Substitutions in an antibody Fv against a PilZ domain-containing protein

The target was a PilZ domain-containing protein from Methylobacterium.

Target sequence: MSENRSLVRRQTFRHAEIIISAALAFTCSVANLTEAGALLLVRSESAVPDVFDLTIGPSDDRHPCRVIWRLPGEVGVCFETTRAEA

Starting Fv, with VH and VL each numbered sequentially: VH: QVQLVQSGAEVKKPGSSVKVSCKASGGTSDRLAFGWVRQAPGQGLEWVGSVIASYGTTNYARKFQGRVTITADKSSNIAYMELTSLRFEDTAVYYCARVYIPRAFLFGIGNPRYMDVWGQGTTVTVSS VL: QSALTQPPSASGSPGQSVTISCTGTYNDDDDDYGFSWYQQHAGKVPKLMIFESFIPHSGVPDRFSGSKSGNTASLTVSGLQAEDEADYYCSSYDDDTERFVFGGGTKLTVL

In silico complex, binder last:
């Protein structure tokens, strides 16, 4: 068995939420393409704002995201590094 | 916007073969994948197999391994399922469905994990 | 993961919530597979309702939701309506074997 079987073996999507406001979030799935970018599976790509925070799994951590492209049911994002807290 | 249209009903004898076609319209050929799912009278859904046309890869349920061949023609957007050595228990409605291929799959990321568009079904009756 | 177990039937009165379970046998990595849910009215073709365990497909009413815990997926129909009477099938895809499997189906009756 090869320990370095494939980086493309990161083929699973994890449960996530697109945070719209304190009262509104959209359920989605996320798969990282790289450390800086990810693909989201979504119900409606047009309803996703251009900039948003993403939470992944049960974690409270917010990942600032910017939309790079949209396709039916899919959104490609880049993760922004840090924002005002620095 | 993708529509799937299947070939008409078939009546077959035990031991013979059937080949069902499924034509997709309104989709793109570079992400075309088909699943075949059957439903015997009064029974549930049973996956038979799938083909990812852009890669030519097929996967079959173990129950059908050796009796089923699933193919796709990218130029015509038609998939075929051929089932051989037919038995009475193969009597069913055979559905084709589009297996959704996320864009990242073309780069080796993600998997085709659900069927979002379904054909009208093809009734295959095996009787003597 | 070679089989998914669903209750053969479920029922509820209009306005109530009903939850349909779908249990597989599987390894301990919940991220390795996703569940999907399909609705089939009598005499009609199946329709995708939920994909990736949690996401309602486009055009599906908000009263349909999905969840997952371990190897058990759940479909919840809240605010039950007469047109929700149908058969419901879960399905999973095993990333390692690249195979689908369907549950045996649940007949939902609206009383």
């Amino acid at each position: 068995m090869s320990e370095n079987r494939s980086l493309v073996r990161r083929q699973t999507f994890r449960h996530a939420e697109i945070i719209i406001s304190a009262a509104l979030a959209f359920t989605c799935s996320v798969a990282n393409l790289t450390e800086a970018g990810a693909l989201l599976l979504v119900r409606s790509e047009s309803a996703v704002p251009d900039v948003f925070d993403l939470t992944i799994g049960p974690s409270d951590d917010r990942h600032p995201c910017r939309v790079i492209w949209r396709l039916p049911g899919e959104v490609g994002v880049c993760f922004e590094t840090t924002r005002a807290e620095a | 916007q993708v529509q799937l249209v299947q070939s008409g009903a078939e009546v077959k004898k035990p031991g013979s073969s059937v080949k069902v076609s499924c034509k997709a319209s309104g989709g793109t050929s570079d992400r075309l994948a088909f699943g075949w799912v059957r439903q015997a009278p009064g029974q549930g859904l049973e996956w038979v197999g799938s083909v990812i046309a852009s890669y030519g890869t097929t996967n079959y349920a173990r129950k059908f391994q050796g009796r089923v061949t699933i193919t796709a023609d990218k130029s015509s957007n038609i998939a075929y399922m051929e089932l051989t050595s037919l038995r009475f228990e193969d009597t069913a409605v055979y559905y084709c469905a589009r297996v959704y291929i996320p864009r990242a799959f073309l780069f080796g990321i993600g998997n085709p994990r659900y069927m979002d568009v379904w054909g009208q079904g093809t009734t295959v009756t095996v009787s003597s | 993961q070679s089989a998914l177990t669903q209750p053969p039937s479920a029922s509820g009165s209009p306005g109530q919530s009903v939850t349909i379970s779908c249990t597989g046998t599987y390894n301990d990595d919940d991220d390795d597979y996703g569940f999907s849910w399909y609705q089939q009215h009598a005499g009609k073709v199946p329709k995708l309702m939920i994909f990736e365990s949690f996401i309602p497909h486009s055009g599906v009413p908000d009263r349909f939701s999905g969840s997952k815990s371990g190897n058990t997926a759940s479909l919840t129909v809240s605010g039950l309506q007469a047109e929700d009477e149908a058969d419901y099938y879960c399905s999973s895809y095993d990333d390692d074997t690249e195979r689908f499997v369907f549950g045996g189906g649940t007949k939902l009756t609206v009383l």

All structures and outcomes here were computed: a model's prediction, not an assay, settled each comparison.

VL Ile55→Leu, in CDR-L2, scored below the starting design, which remained the reference. The isoleucine had rested against target Thr27, Cys28, Leu41 and Arg43, whereas the mutant could not be placed reliably on the target. Leucine is similar in size and hydrophobicity but branches farther from the backbone, so shape probably mattered on this patch.

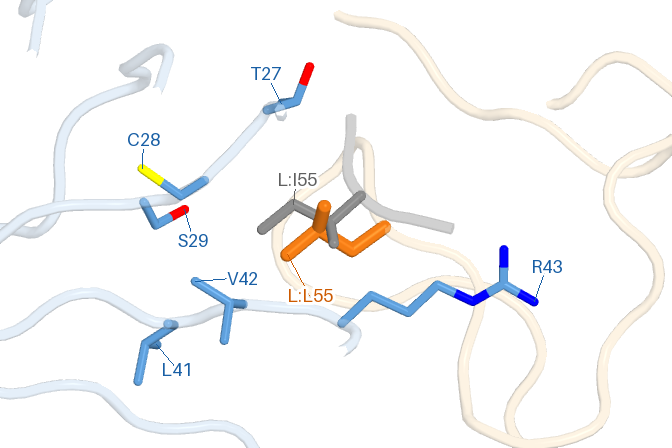
VL Ile55→Leu, with the old side chain in gray, the new one in orange and target residues, including Thr27, Cys28, Leu41 and Arg43, in blue. These views use one predicted model apiece and draw its polar contacts as dashes; a bond that most other predictions lack is treated as absent in the text.

VH Arg113→Lys, in CDR-H3, reduced predicted binding. The arginine had only grazed target Thr12, yet with lysine the model found no convincing binding orientation. So faint a contact did not explain the loss, though the result suggested that positive charge alone was not enough here. Arginine stayed.

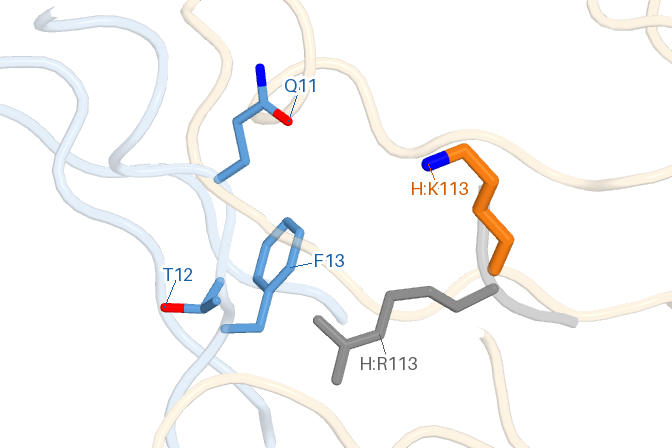
VH Arg113→Lys, overlaid on the reference pose beside target Gln11, Thr12 and Phe13.

The mutant VL Gly34→Pro, in CDR-L1, outperformed the reference in silico and replaced it. Neither residue touched the target consistently, but the Fv shifted. VH Pro102 came to lie against target Leu41 and VL Phe51 against target Val42, while VL Ile55 left target Leu41 and VL Pro56 drew back from target Arg43. Proline restricts a backbone that glycine leaves flexible, so it may have acted indirectly by setting the shape of the loop.

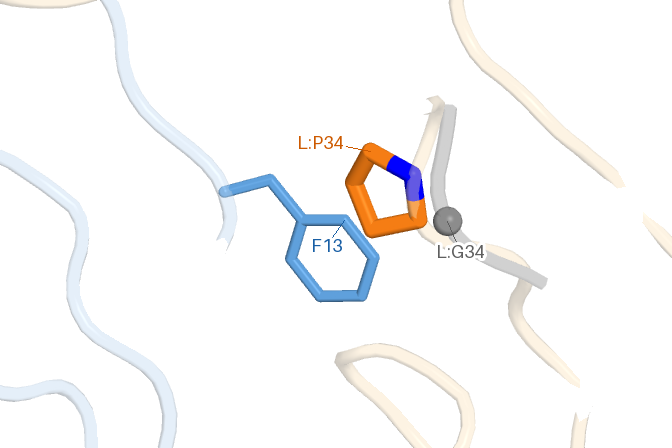
VL Gly34→Pro near target Phe13.

With VL Ile55→Glu, the design ranked far lower than the new reference, and the substitution was dropped. Isoleucine had still covered target Thr27, Cys28 and Arg43, while glutamate gave no dependable complex. An acid could in principle pair with that arginine, but it is costly to shield from water. Together with the leucine result, this pointed to a need for isoleucine's particular nonpolar shape.

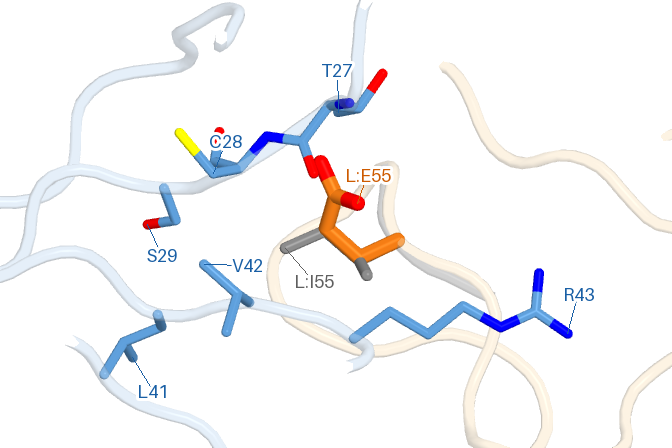
VL Ile55→Glu, overlaid on the reference pose near target Thr27, Cys28, Leu41 and Arg43.

VH Arg31→Leu, in CDR-H1, improved predicted binding and was carried forward. The arginine had formed a salt bridge with target Glu74 in the starting design, but by this stage it hardly reached that residue. Leucine made no lasting contact, so no new interaction accounted for the gain. Removing a long, charged side chain that was no longer well paired may have helped.

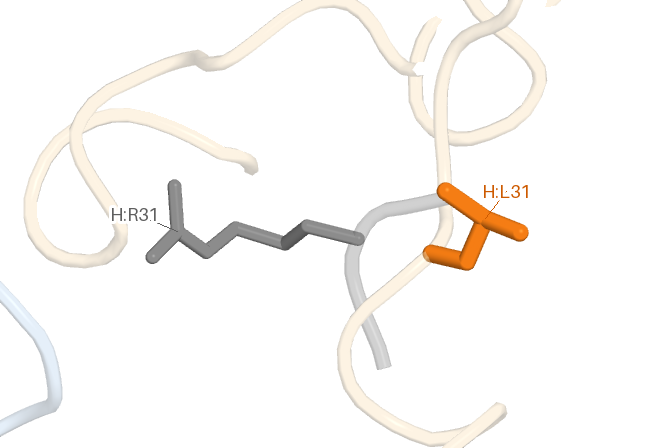
VH Arg31→Leu, with the earlier binder overlaid on the new pose and no target residue close enough to draw.

VH Ala104→Gly, in CDR-H3, scored above the reference and took its place. Alanine had leaned on target Leu39, whereas glycine formed a hydrogen bond from its backbone to target Glu74. Losing the methyl group plausibly gave the loop the room or flexibility to turn an amide toward this carboxylate, which already bonded to VH Tyr100 and the backbone of VH Arg103.

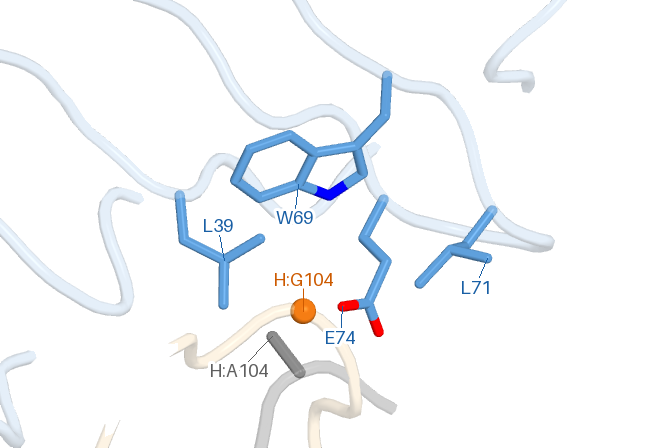
VH Ala104→Gly among target Leu39, Trp69, Leu71 and Glu74.

VL Phe54→Tyr, in CDR-L2, left predicted binding essentially unchanged, and phenylalanine was retained. Its ring had lain against target Phe13, His15 and Thr27, and the tyrosine kept the first two of these partners. The added hydroxyl found no hydrogen bond to the target, so the shared aromatic ring seemed to be the useful part.

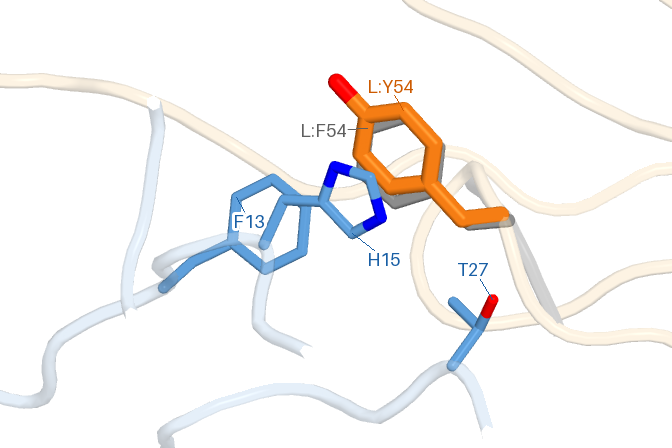
VL Phe54→Tyr beside target Phe13, His15 and Thr27.

One mutant combined VH Tyr100→Val and VH Arg103→Tyr in CDR-H3 with VL Tyr33→Phe in CDR-L1. It underperformed the reference by a wide margin in silico and was discarded. VH Tyr100 and the backbone of VH Arg103 had both hydrogen-bonded to target Glu74, while VL Tyr33 had only brushed target Phe13. The mutant had no well-defined placement. Valine lacks tyrosine's reach and hydroxyl, which made disrupted bonding to target Glu74 a reasonable explanation, but none of the three substitutions was tested alone.

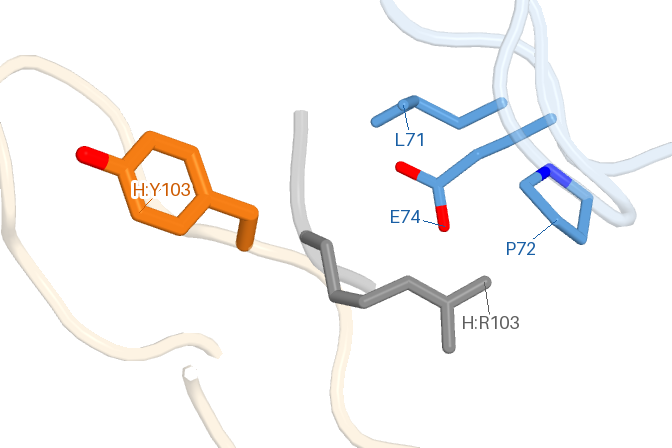
VH Arg103→Tyr, overlaid on the reference pose near target Leu71, Pro72 and Glu74.

VH Leu106→Asp, in CDR-H3, made the Fv less likely to bind, by the model, and the reference stood. Neither side chain engaged the target steadily, so the contacts left the result unexplained. Exchanging a hydrophobic residue for a charged one might have altered the loop's preferred conformation.

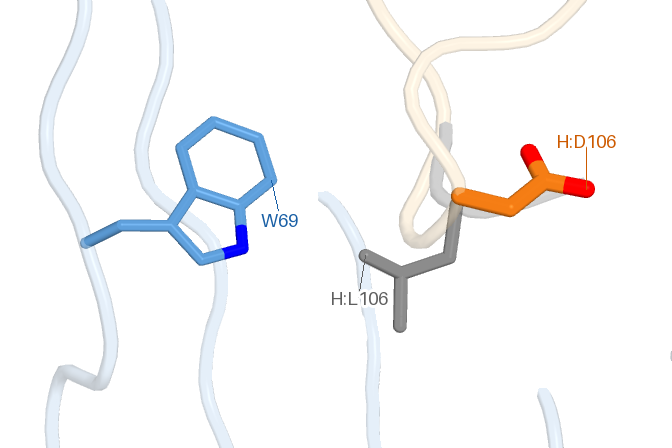
VH Leu106→Asp near target Trp69.

At the neighboring position, VH Phe107→Tyr scored about level with the reference and was not adopted. Neither ring had a persistent partner on the target, consistent with a site where an extra hydroxyl had little to gain or disturb.

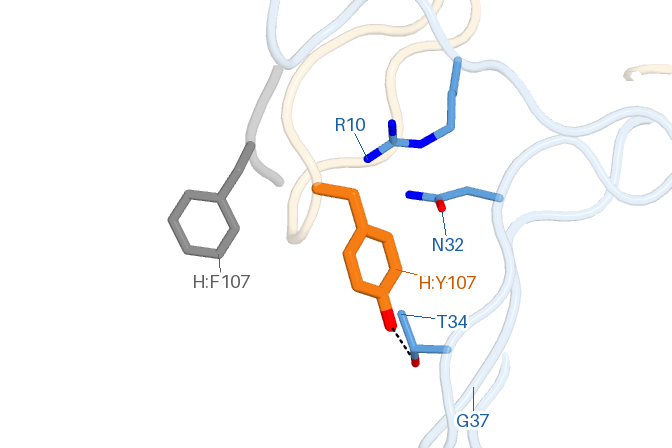
VH Phe107→Tyr with target Arg10, Asn32, Thr34 and Gly37.

VH Gly104→Lys and VH Gly108→Glu in CDR-H3 were introduced together with VL Glu52→Ser in CDR-L2. This mutant ranked lower and was set aside. VH Lys104 gave up glycine's backbone bond to target Glu74, instead touching target Gln11 and bonding through its backbone to target Asn32. VH position 108 had no stable contact before or after. VL Ser52 preserved the hydrogen bond to target Ser29 but lost the longer glutamate's packing against target Phe13, Ser29 and Leu41.

The Fv also moved. VH Arg103 settled against target Leu71 and Glu74, and VH Arg113 against target Phe13, while VH Phe105 left target Asn32 and Leu39, and VH Asn111 left target Gln11. The new contacts apparently did not make up for the old, although the loss could not be assigned to any one substitution.

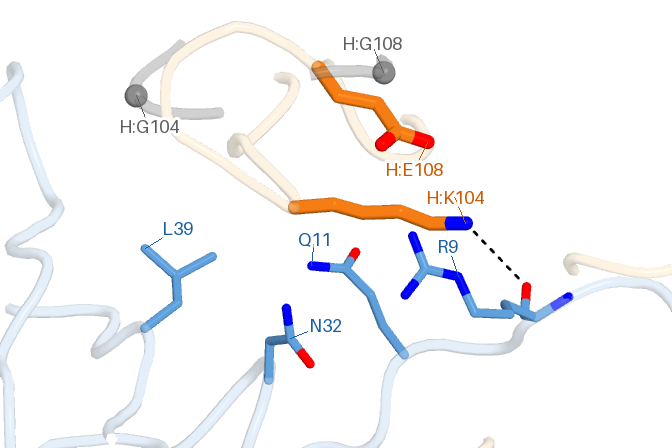
VH Gly104→Lys and VH Gly108→Glu, with the earlier binder overlaid on the new pose, near target Arg9, Gln11, Asn32 and Leu39.

VH Arg113→Pro sharply reduced predicted binding, so arginine was again kept. In the current reference it hydrogen-bonded to the backbone of target Thr12 and lay along target Leu41, while the proline mutant yielded no trustworthy complex. Proline cannot donate a hydrogen bond and may also have distorted the base of CDR-H3. Since lysine had fallen short earlier, arginine's length and guanidinium group both seemed likely to matter.

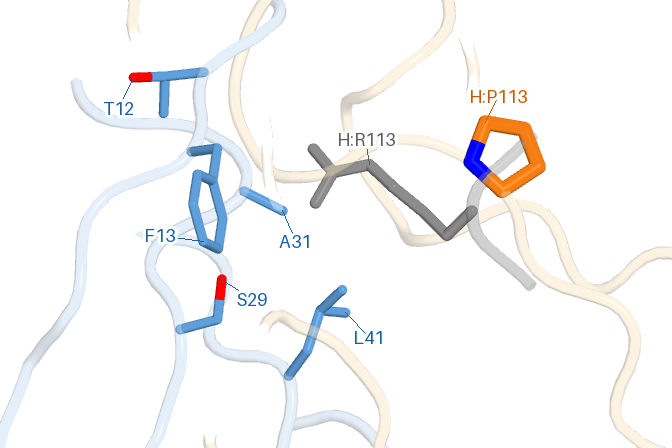
VH Arg113→Pro, overlaid on the reference pose near target Thr12, Phe13, Ser29, Ala31 and Leu41.

VL Pro34→Leu scored below the reference, and proline stayed. By now the proline sat against target Phe13, whereas leucine only skimmed target Ser29. The losses spread: VL Glu52 parted from target Phe13, VH Asn111 from target Gln11, and VH Arg113 lost its bond to the target Thr12 backbone. Having ranked above both glycine and leucine, the compact, rigid proline appeared to help seat both chains against this target loop.

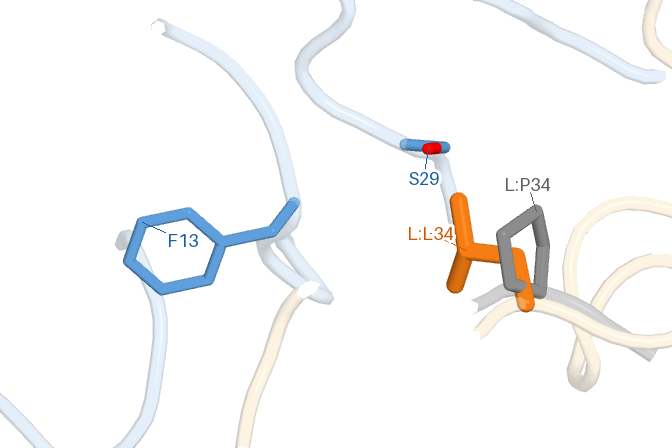
VL Pro34→Leu beside target Phe13 and Ser29.

VL Pro56→Tyr, in CDR-L2, made the design far less likely to bind, by the model, and was rejected. Proline had scarcely met target Arg43, while tyrosine rested against it. Aromatic rings often pair well with arginine, so the contacts did not explain the drop. Proline's value may have lain in shaping the backbone next to VL Phe54 and Ile55.

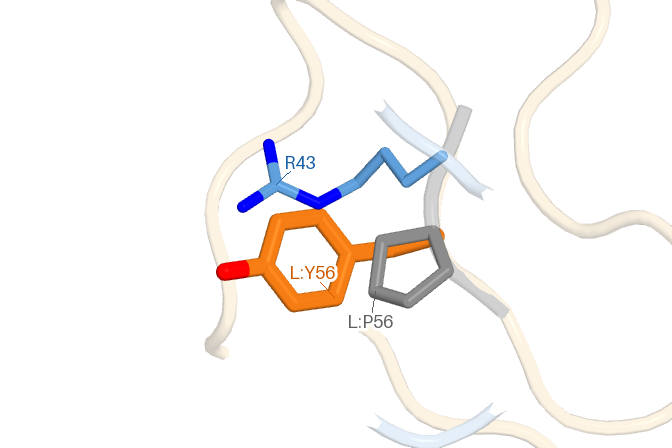
VL Pro56→Tyr beside target Arg43.

Another mutant carried VH Tyr55→Ser in CDR-H2 with VH Leu106→Asp and VH Gly110→Leu in CDR-H3. It ranked higher and became the reference. VH positions 55 and 106 had no regular target contact before or after. VH Gly110 had lightly touched target Gln11, and the leucine reached target Leu39. In addition, VH Arg103 gained contact with target Leu71, and VH Phe105 with target Trp69. Fuller coverage of these hydrophobic strand residues was a plausible source of the gain, but no single substitution could be credited. VH Leu106→Asp had scored lower alone, so its cost was presumably outweighed or removed in this combination.

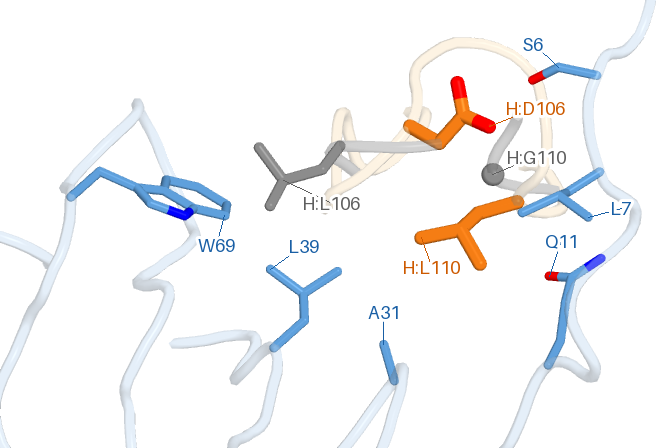
VH Gly110→Leu and VH Leu106→Asp with target residues including Gln11, Ala31, Leu39 and Trp69.

With VH Leu31→Tyr, predicted binding was about the same, and leucine remained. Neither residue held a contact with the target. This CDR-H1 position seemed to tolerate either uncharged side chain, aliphatic or aromatic.

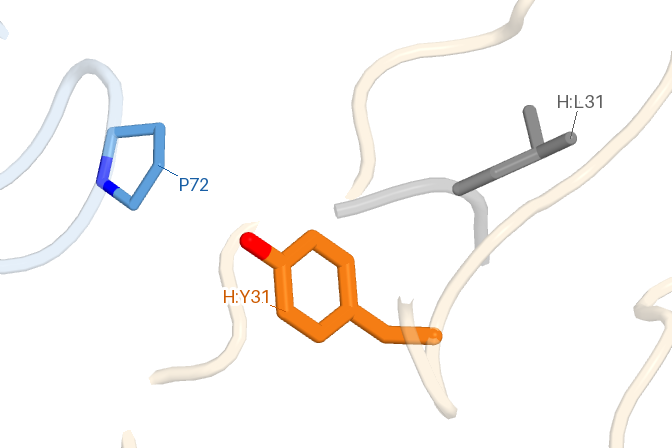
VH Leu31→Tyr, with the earlier binder overlaid on the new pose, near target Pro72.

The best design overall carried VL Gly34→Pro together with VH Arg31→Leu, Tyr55→Ser, Ala104→Gly, Leu106→Asp and Gly110→Leu. It ranked far higher than the starting Fv, and its interface was predicted with confidence.

Final Fv: VH: QVQLVQSGAEVKKPGSSVKVSCKASGGTSDLLAFGWVRQAPGQGLEWVGSVIASSGTTNYARKFQGRVTITADKSSNIAYMELTSLRFEDTAVYYCARVYIPRGFDFGILNPRYMDVWGQGTTVTVSS VL: QSALTQPPSASGSPGQSVTISCTGTYNDDDDDYPFSWYQQHAGKVPKLMIFESFIPHSGVPDRFSGSKSGNTASLTVSGLQAEDEADYYCSSYDDDTERFVFGGGTKLTVL

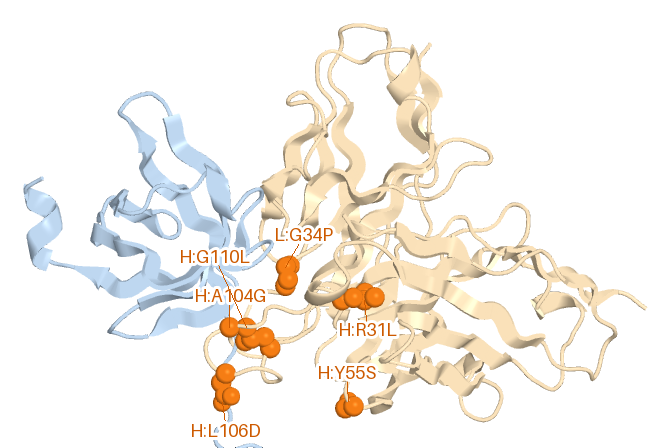
The whole final complex, with the target in pale blue, the binder in pale orange and the side chains that differ from the start as orange spheres.

Taken together, the predictions favored a binder that offered hydrogen bonds around target Glu74 and nonpolar cover for the nearby strands. In CDR-H3, this meant a tyrosine at VH 100, bonding to target Glu74 and the backbone of target Pro72 and Gly73, and accessible backbone at VH 103 and 104, with glycine preferred at the latter. The cover came from VH Pro102 on target Leu41, the long VH Arg103 on target Leu71, VH Phe105 on target Trp69 and VH Leu110 on target Leu39, though these contributions were not tested separately.

Along the target loop from Gln11 to Phe13, the favored design placed hydrogen-bonding side chains at VH Asn111 and Arg113 and a compact ring at VL Pro34. CDR-L2 carried much of the remaining interface: the long, polar VL Glu52 at target Ser29, an aromatic ring at VL 54 against target Phe13 and His15, and the β-branched VL Ile55 against target Thr27, Cys28 and Arg43. Beside it, the framework residue VL Phe51 covered target Val42 and Arg43.

The predictions argued against replacing VL Ile55 or VH Arg113, even with close chemical relatives, against putting bulkier residues in place of VL Pro34 or Pro56, and against combinations that disturbed the partners of target Glu74. Tyrosine at VL 54, VH 107 or VH 31 was tolerated but brought no predicted gain.